User: The target is a helix-turn-helix protein from Roseobacteraceae, possibly a single domain of it: MLNDLGLAIRKQRNFLKLTLADLSVKCGLSKPALSEIENGKRDIRITSLLRISSGLGVKMEELLRKDVSKGLSEDEAGDGIDLSEMM

The starting antibody Fv is: VH: EVQLVESGPALVKPTQTLTLTCSFSGFSLDDDGVAESWIRQPPGKALEWLALIVSHGDQKYITYSSSLKTRLTISKDTSKSQVVLTMTNMDPVDTATYYCARSEDGYDGEDDAFDLWGRGTLVTVSS VL: QPVLTQPPSASGTPGQRVTISCSGSSSNFGRYDISWYQQVPGTAPKLLIYGNSNRPSGVPDRFSGSKSATSASLAISGLQSEDEADYYCAASVTITKSETVFGGGTKLTVL

The predicted pose of the binder on its target:
């Protein structure tokens, strides 16, 4: 899970052509912290992940899901996405 | 001024559904990395976390205490600056002070500490 | 979900240094960040320490936190009578942990 998340963050950052320094400015986390997260070395806080996803211009569930066709959805009548289903 | 205020019934009968509202002012829950939780404390006992909600744009993200998940629903109405918790099938053991609390990302993503708490509301479940 | 264990009580005399421990049952404890809360009886908890060792503005520097792979500690130096309270450690929701967990609390008595 942490390794898959780190690879997803790195993939999106590279797609946007952002350095770690660029993402650091956008999300307010240090370069060492982002490096640890991208390498799966750090158990990331949900709220920190939300800041990273905002800096990457994606929703948090896009970084967490393995199967886009069956991943989490924004349910029409629900109270929100249950994070325990993503973890 | 930044504050959270819990409201709800002081007394609930067994099997009824409890509805609690957390009203907030002086800050926005739409900011990335800002979340709202409910925590309870039975008289003389430890704090117990119940649920969390955080929003980003139109999307909301939630988690529940695993032991209470089937009884809990958390929701947020940003137009009213309110977070609502419902808890079904109340029992005398659920008698507690219920707090709402705000958390935001700490220094360098190290913790979402509860930096702001309401004063709490005592809910008694009659026997 | 992980369990955080604290001693049920601690005590000290004014001016002394007291430590309160928080140990985790999970092999992932070393990756958790621990926060500490003070609760004066009859009041809501107040944040003392976040991110294992950081003090929010307004918390005296005689409160300090530390963390190892298996335990966390809150230290109170220069103990004062107003420090008599309950103290809780907590670990917040993360990718590997779907809920926040509080320790059982430690009642600190100032003798």
């Amino acid at each position: 899970m942490l390794n898959d998340l780190g690879l997803a963050i790195r993939k999106q950052r590279n797609f946007l052509k952002l350095t770690l320094a660029d993402l650091s400015v956008k999300c307010g986390l240090s370069k060492p912290a982002l490096s640890e997260i991208e390498n799966g070395k750090r158990d990331i806080r949900i709220t920190s992940l939300l800041r990273i996803s905002s800096g990457l211009g994606v929703k948090m569930e896009e970084l967490l899901r393995k199967d886009v066709s069956k991943g989490l959805s924004e349910d029409e009548a629900g109270d929100g996405i249950d994070l325990s289903e993503m973890m | 001024e930044v504050q959270l205020v819990e409201s709800g019934p002081a007394l609930v009968k067994p099997t009824q559904t409890l509805t609690l509202t957390c009203s907030f002012s002086g800050f926005s829950l739409d900011d990335d990395g800002v979340a709202e939780s409910w925590i309870r404390q039975p008289p003389g006992k430890a704090l117990e976390w119940l649920a969390l909600i955080v929003s980003h744009g139109d999307q909301k993200y939630i988690t529940y205490s695993s032991s209470l998940k089937t009884r809990l629903t958390i929701s947020k109405d940003t137009s009213k600056s309110q977070v609502v918790l419902t808890m079904t099938n109340m029992d005398p053991v659920d008698t507690a002070t219920y707090y709402c609390a705000r958390s935001e990302d700490g220094y360098d993503g190290e913790d979402d500490a509860f930096d702001l708490w309401g004063r709490g509301t005592l809910v008694t479940v009659s026997s | 979900q992980p369990v955080l264990t604290q001693p049920p009580s601690a005590s000290g005399t004014p001016g002394q240094r007291v430590t309160i421990s928080c140990s985790g049952s999970s092999s992932n404890f070393g990756r958790y960040d621990i926060s500490w809360y003070q609760q004066v009886p009859g009041t809501a908890p107040k944040l003392l320490i976040y991110g294992n060792s950081n003090r929010p503005s307004g918390v005296p520097d005689r409160f300090s936190g530390s963390k190892s792979a298996t335990s966390a500690s809150l230290a109170i130096s220069g103990l004062q009578s107003e420090d008599e309270a309950d103290y809780y450690c907590a670990a917040s929701v993360t990718i590997t942990k779907s809920e926040t967990v509080f320790g059982g609390g430690t009642k600190l008595t100032v003798l």

Where do they meet?

Advisor: The heavy chain (VH) lies against the target's I46–S54 helix and D79–S84 tail, and reaches S30 and R42. The light chain (VL) meets target D43–I46 and the N-terminus. Numbering runs sequentially along each chain. Every structure and effect described here comes from computation rather than measurement.

User: Would you keep the VL I95V variant or drop it?

Advisor: Either way; predicted binding doesn't shift, so the starting design remains the incumbent. In CDR-L3, isoleucine touches target M1, L2, L5, I44 and L49 and hydrogen-bonds to D43 and I44. The shorter valine retains only the packing against L5 and I44, so the rest seems dispensable.

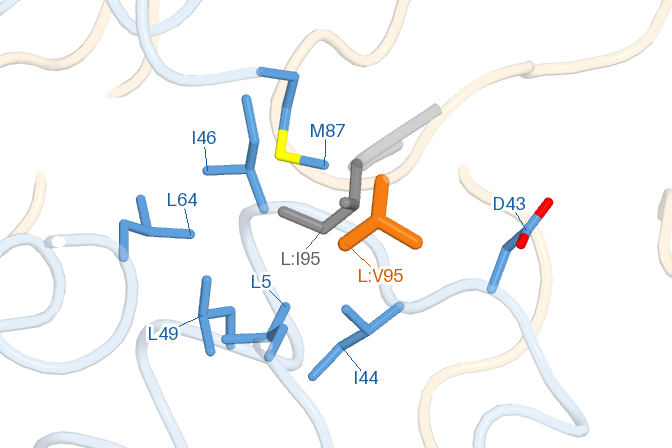
VL I95V, with the old side chain gray, the new one orange, and target residues including L5, I44 and L49 blue. In every panel, a dashed line is a polar contact in that particular model; the text goes by what most predictions agree on, which may be fewer bonds.

User: Would you expect VH D58E to loosen the hold on the target?

Advisor: No, the modelled hold is unchanged, and the incumbent stays. Neither acid makes a lasting target contact from this CDR-H2 position.

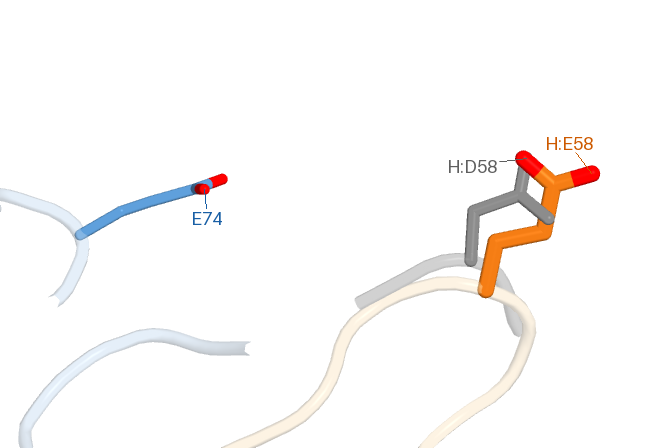
VH D58E, shown with target E74.

User: Categorise VH V54I: affinity-enhancing, affinity-reducing or affinity-neutral.

Advisor: Affinity-neutral by prediction, so it isn't adopted. This CDR-H2 valine rests against target L50. Isoleucine also reaches I46, but the extra hydrophobic contact brings no evident benefit.

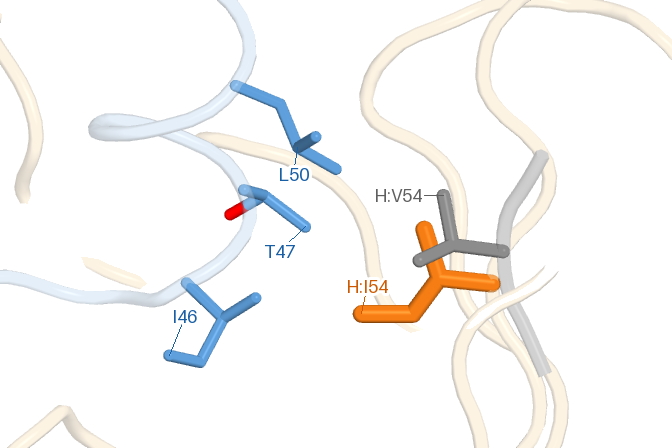
VH V54I beside target I46, T47 and L50.

User: Does VH D111N make this a weaker binder?

Advisor: Not weaker, just equivalent in the predictions, so the incumbent stands. Both residues only graze target R45 from CDR-H3, which may be why the charge matters little.

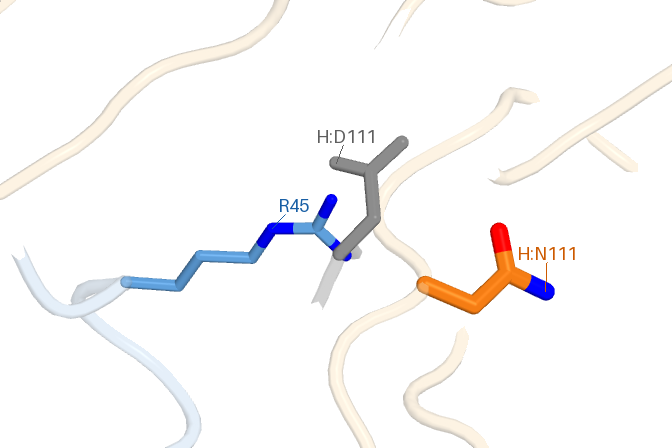
VH D111N, shown with target R45.

User: Keep or drop VL I95P?

Advisor: Computed binding is about the same, so isoleucine stays. Proline keeps target M1 and a backbone hydrogen bond with I44, gives up the other contacts and adds M87. VL T96 gains a backbone bond with target I46, while VL D33 loses its salt bridge to R45. These changes may offset one another.

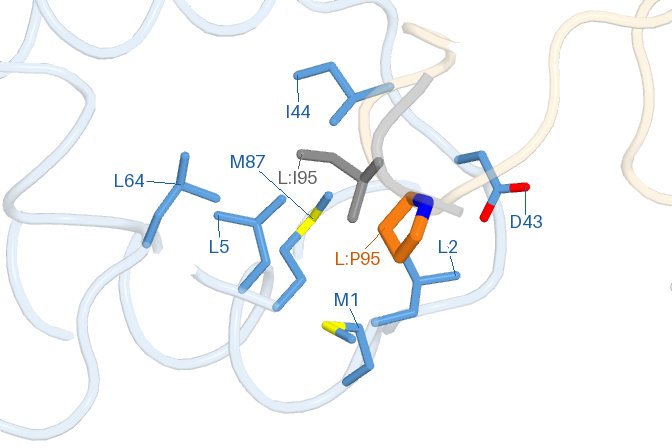
VL I95P among target M1, I44 and M87.

User: Would VL Y32F loosen the hold?

Advisor: No, the predicted hold is unchanged, as is the incumbent. This CDR-L1 tyrosine only brushes target D43 and R45. Phenylalanine, lacking the hydroxyl, makes no consistent contact, but there is little to lose.

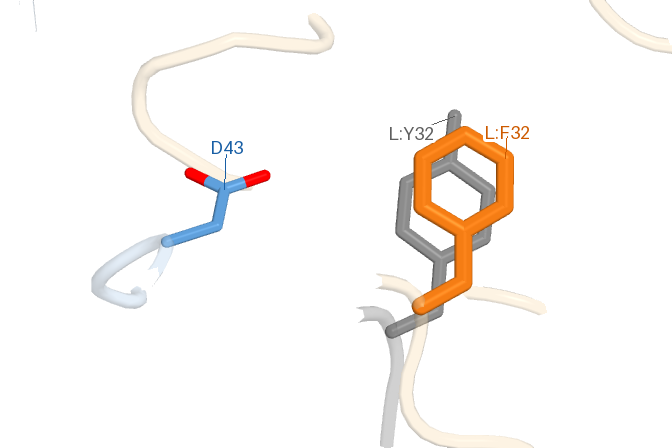
VL Y32F, shown with target D43.

User: How would you categorise VH H56F?

Advisor: Affinity-enhancing in the predictions, and it becomes the incumbent. In CDR-H2, histidine lies against target L50 and S54; phenylalanine lies against L50 and R51. A nonpolar ring plausibly suits the leucine and the arginine's hydrocarbon stem better. Contacts also shift elsewhere: VH Y64 gains a hydrogen bond to target S84, VH K69 loses one, and VH Y61 lets go of target E61.

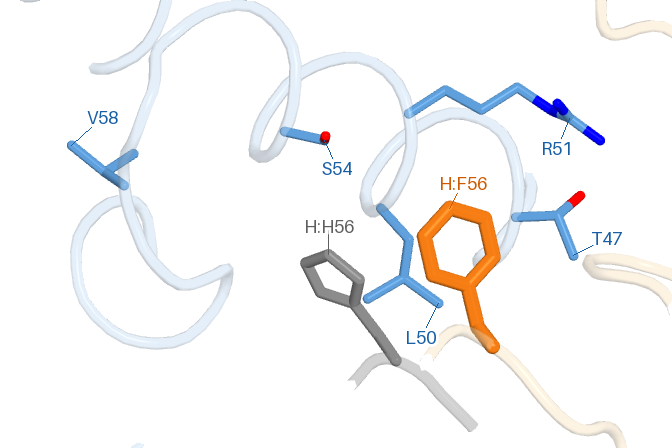
VH H56F beside target L50, R51 and S54.

User: On this incumbent, does VL Y32F weaken binding?

Advisor: No, predicted binding is equivalent, so tyrosine remains. Either ring just skims target D43. VL R31 loses a salt bridge to that aspartate at no apparent cost.

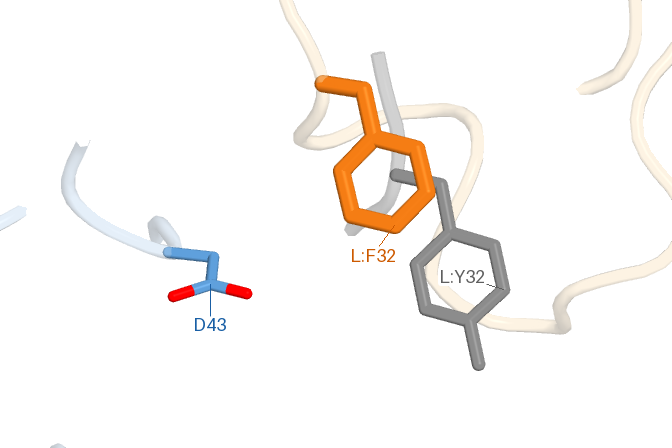
VL Y32F near target D43.

User: Would you keep or drop VL S98L?

Advisor: Keep it; predicted binding improves, making this the incumbent. The CDR-L3 serine scarcely reaches target I46 and L83, whereas leucine nestles against L83, S84 and M87. The larger nonpolar side chain probably covers hydrophobic surface on the tail that serine cannot. VH K69 also regains its bond to target S84.

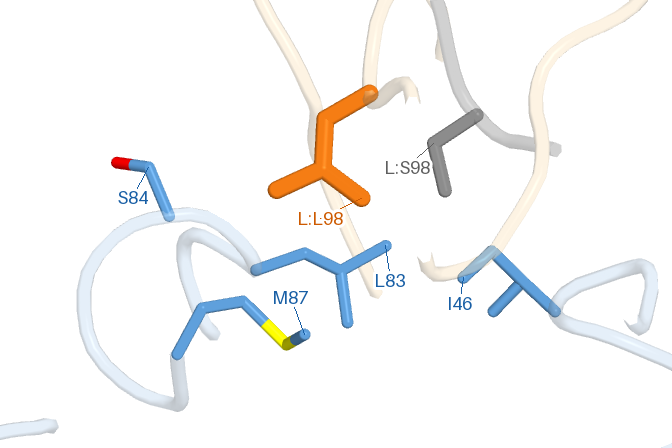
VL S98L with target I46, L83, S84 and M87.

User: Would you expect VH I53P with VH D108Y to loosen the hold?

Advisor: Yes, the modelled hold loosens greatly, and the pair is dropped. In CDR-H3, D108 hydrogen-bonds to target S30 and, through its backbone, to R42; tyrosine keeps none of this. In CDR-H2, proline loses isoleucine's faint contact with target D79, and VH K60 loses a salt bridge there. Lost polar anchoring or a backbone distorted by proline could be responsible; the pair doesn't separate them.

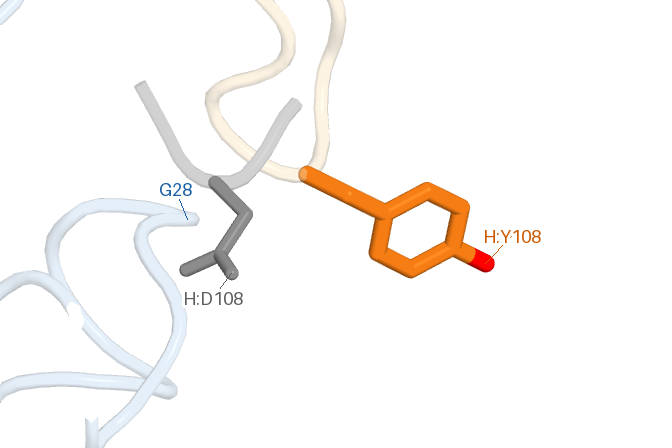
VH D108Y near target G28, with the old binder laid onto the new pose.

User: Categorise VH A35E together with VH G57K.

Advisor: Affinity-enhancing, as computed, and the pair joins the incumbent. Neither original residue has a stable target contact. Glutamate reaches from CDR-H1 to lie against target T47, and lysine in CDR-H2 grazes S54. Longer side chains may extend coverage of the helix, though neither substitution can be credited alone.

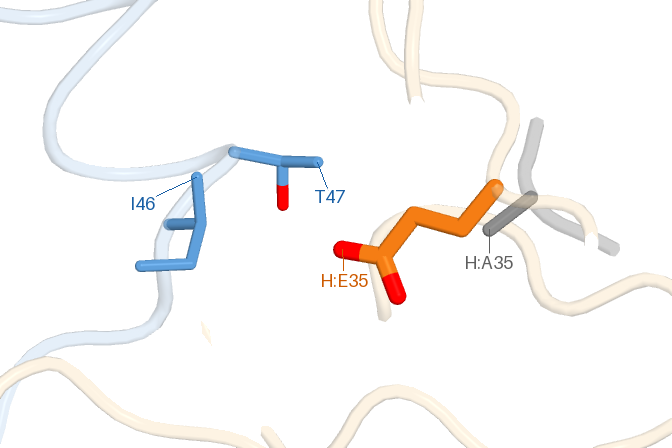
VH A35E beside target I46 and T47.

User: Do VH Y61S and VL D33S together make a weaker binder?

Advisor: Yes, a weaker predicted binder, so the incumbent stays. The CDR-H2 tyrosine packs against target L50, M60, I81 and L83, a hydrophobic cluster that serine can hardly reach. VL position 33, in CDR-L1, has no persistent contact before or after. Losing the ring is the likelier cause, though it isn't isolated.

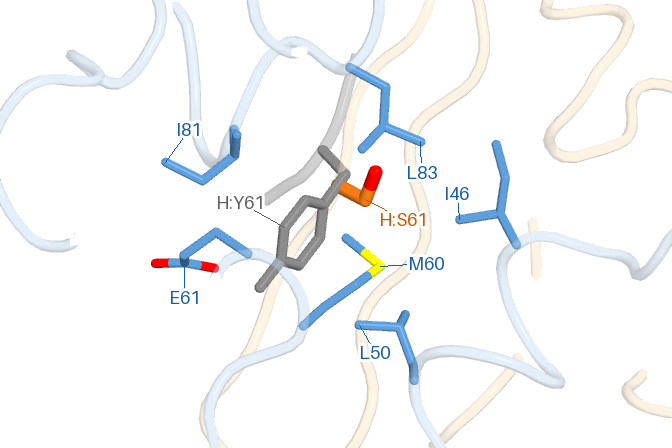
VH Y61S among target L50, M60, I81 and L83.

User: Keep or drop VH E104L combined with VL I95V?

Advisor: Either way; expected binding holds level, and the incumbent stands. The CDR-H3 glutamate has no regular target contact, and leucine adds a bond to R45 only through its backbone. Valine trades target I46 for L49 while keeping I44 and M87.

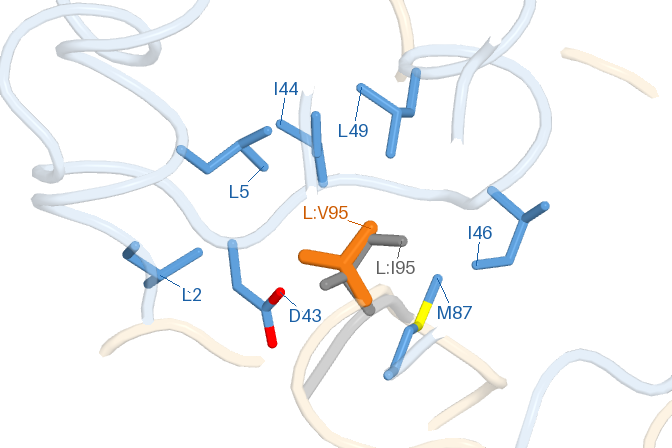
VL I95V with target I44, I46, L49 and M87.

User: Would VH D105G with VL I95V loosen the hold?

Advisor: No, the computed hold is about the same, and neither is adopted. The CDR-H3 aspartate hydrogen-bonds to target T47 and forms a salt bridge with R51; glycine offers only a backbone bond to R51. New backbone bonds, from VH D32 to target R51 and VH G106 to T47, may compensate. Valine again swaps I46 for L49.

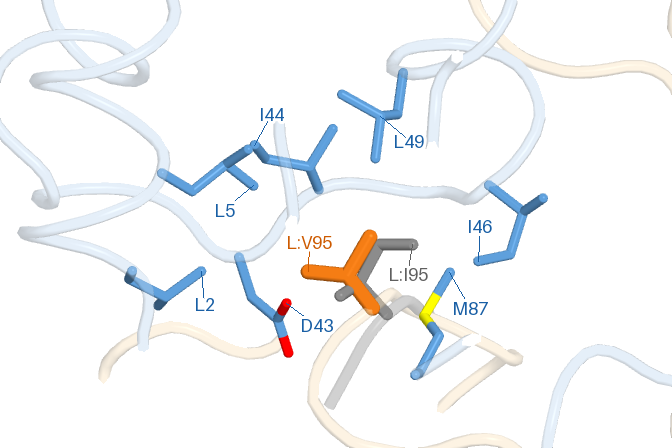
VL I95V amid target I44, I46 and L49.

User: Categorise VL I95V alone on this incumbent.

Advisor: Affinity-neutral by prediction, so isoleucine stays. Valine makes the same swap, preserving the packing on target I44 and M87 and the backbone bond with I44. This suggests it masks no large effect of VH E104L or D105G.

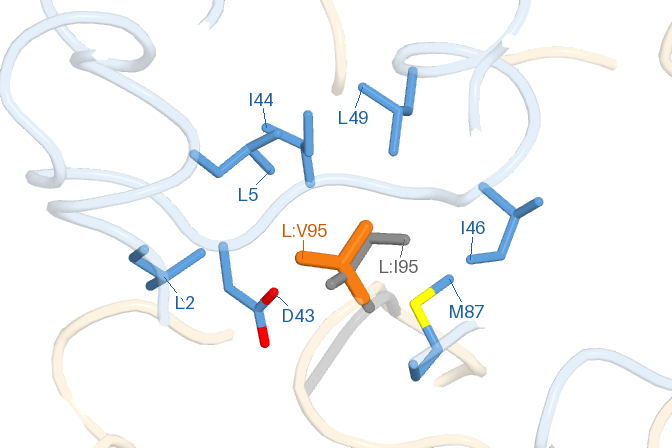
VL I95V beside target I44, L49 and M87.

User: Which design is best overall?

Advisor: The incumbent, carrying VH A35E, H56F and G57K plus VL S98L. Its predicted binding is far better than the start's, with moderate confidence in the modelled interface.

Its sequence is: VH: EVQLVESGPALVKPTQTLTLTCSFSGFSLDDDGVEESWIRQPPGKALEWLALIVSFKDQKYITYSSSLKTRLTISKDTSKSQVVLTMTNMDPVDTATYYCARSEDGYDGEDDAFDLWGRGTLVTVSS VL: QPVLTQPPSASGTPGQRVTISCSGSSSNFGRYDISWYQQVPGTAPKLLIYGNSNRPSGVPDRFSGSKSATSASLAISGLQSEDEADYYCAASVTITKLETVFGGGTKLTVL

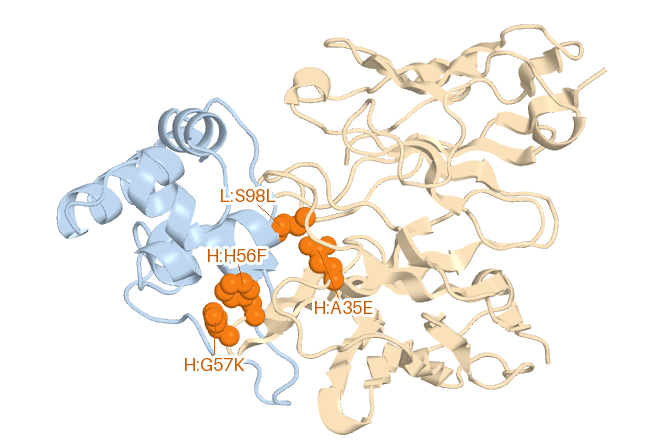
The final complex, with the target pale blue, the binder pale orange and side chains that differ from the start as orange spheres.

User: What does this target want from a binder?

Advisor: The predictions favor nonpolar coverage of its helix and tail: phenylalanine at VH 56 against target L50 and R51, leucine at VL 98 against L83 and M87, and probably a large ring at VH 61 spanning L50, M60, I81 and L83. They also favor VH E35 and K57 as a pair along the helix.

Polar contacts frame that core. VH K60 and I62 pair their backbones with the target's tail, VH K69 meets D82, VH D108 holds S30, and VL T94–T96 grips D43 and I44. VL 95 tolerates isoleucine, valine or proline, and the VH D105 salt bridge appears replaceable.

Conservative substitutions at the fringe offer little. Avoid combining proline at VH 53 with tyrosine at VH 108, or serines at VH 61 and VL 33; both pairs weaken predicted binding.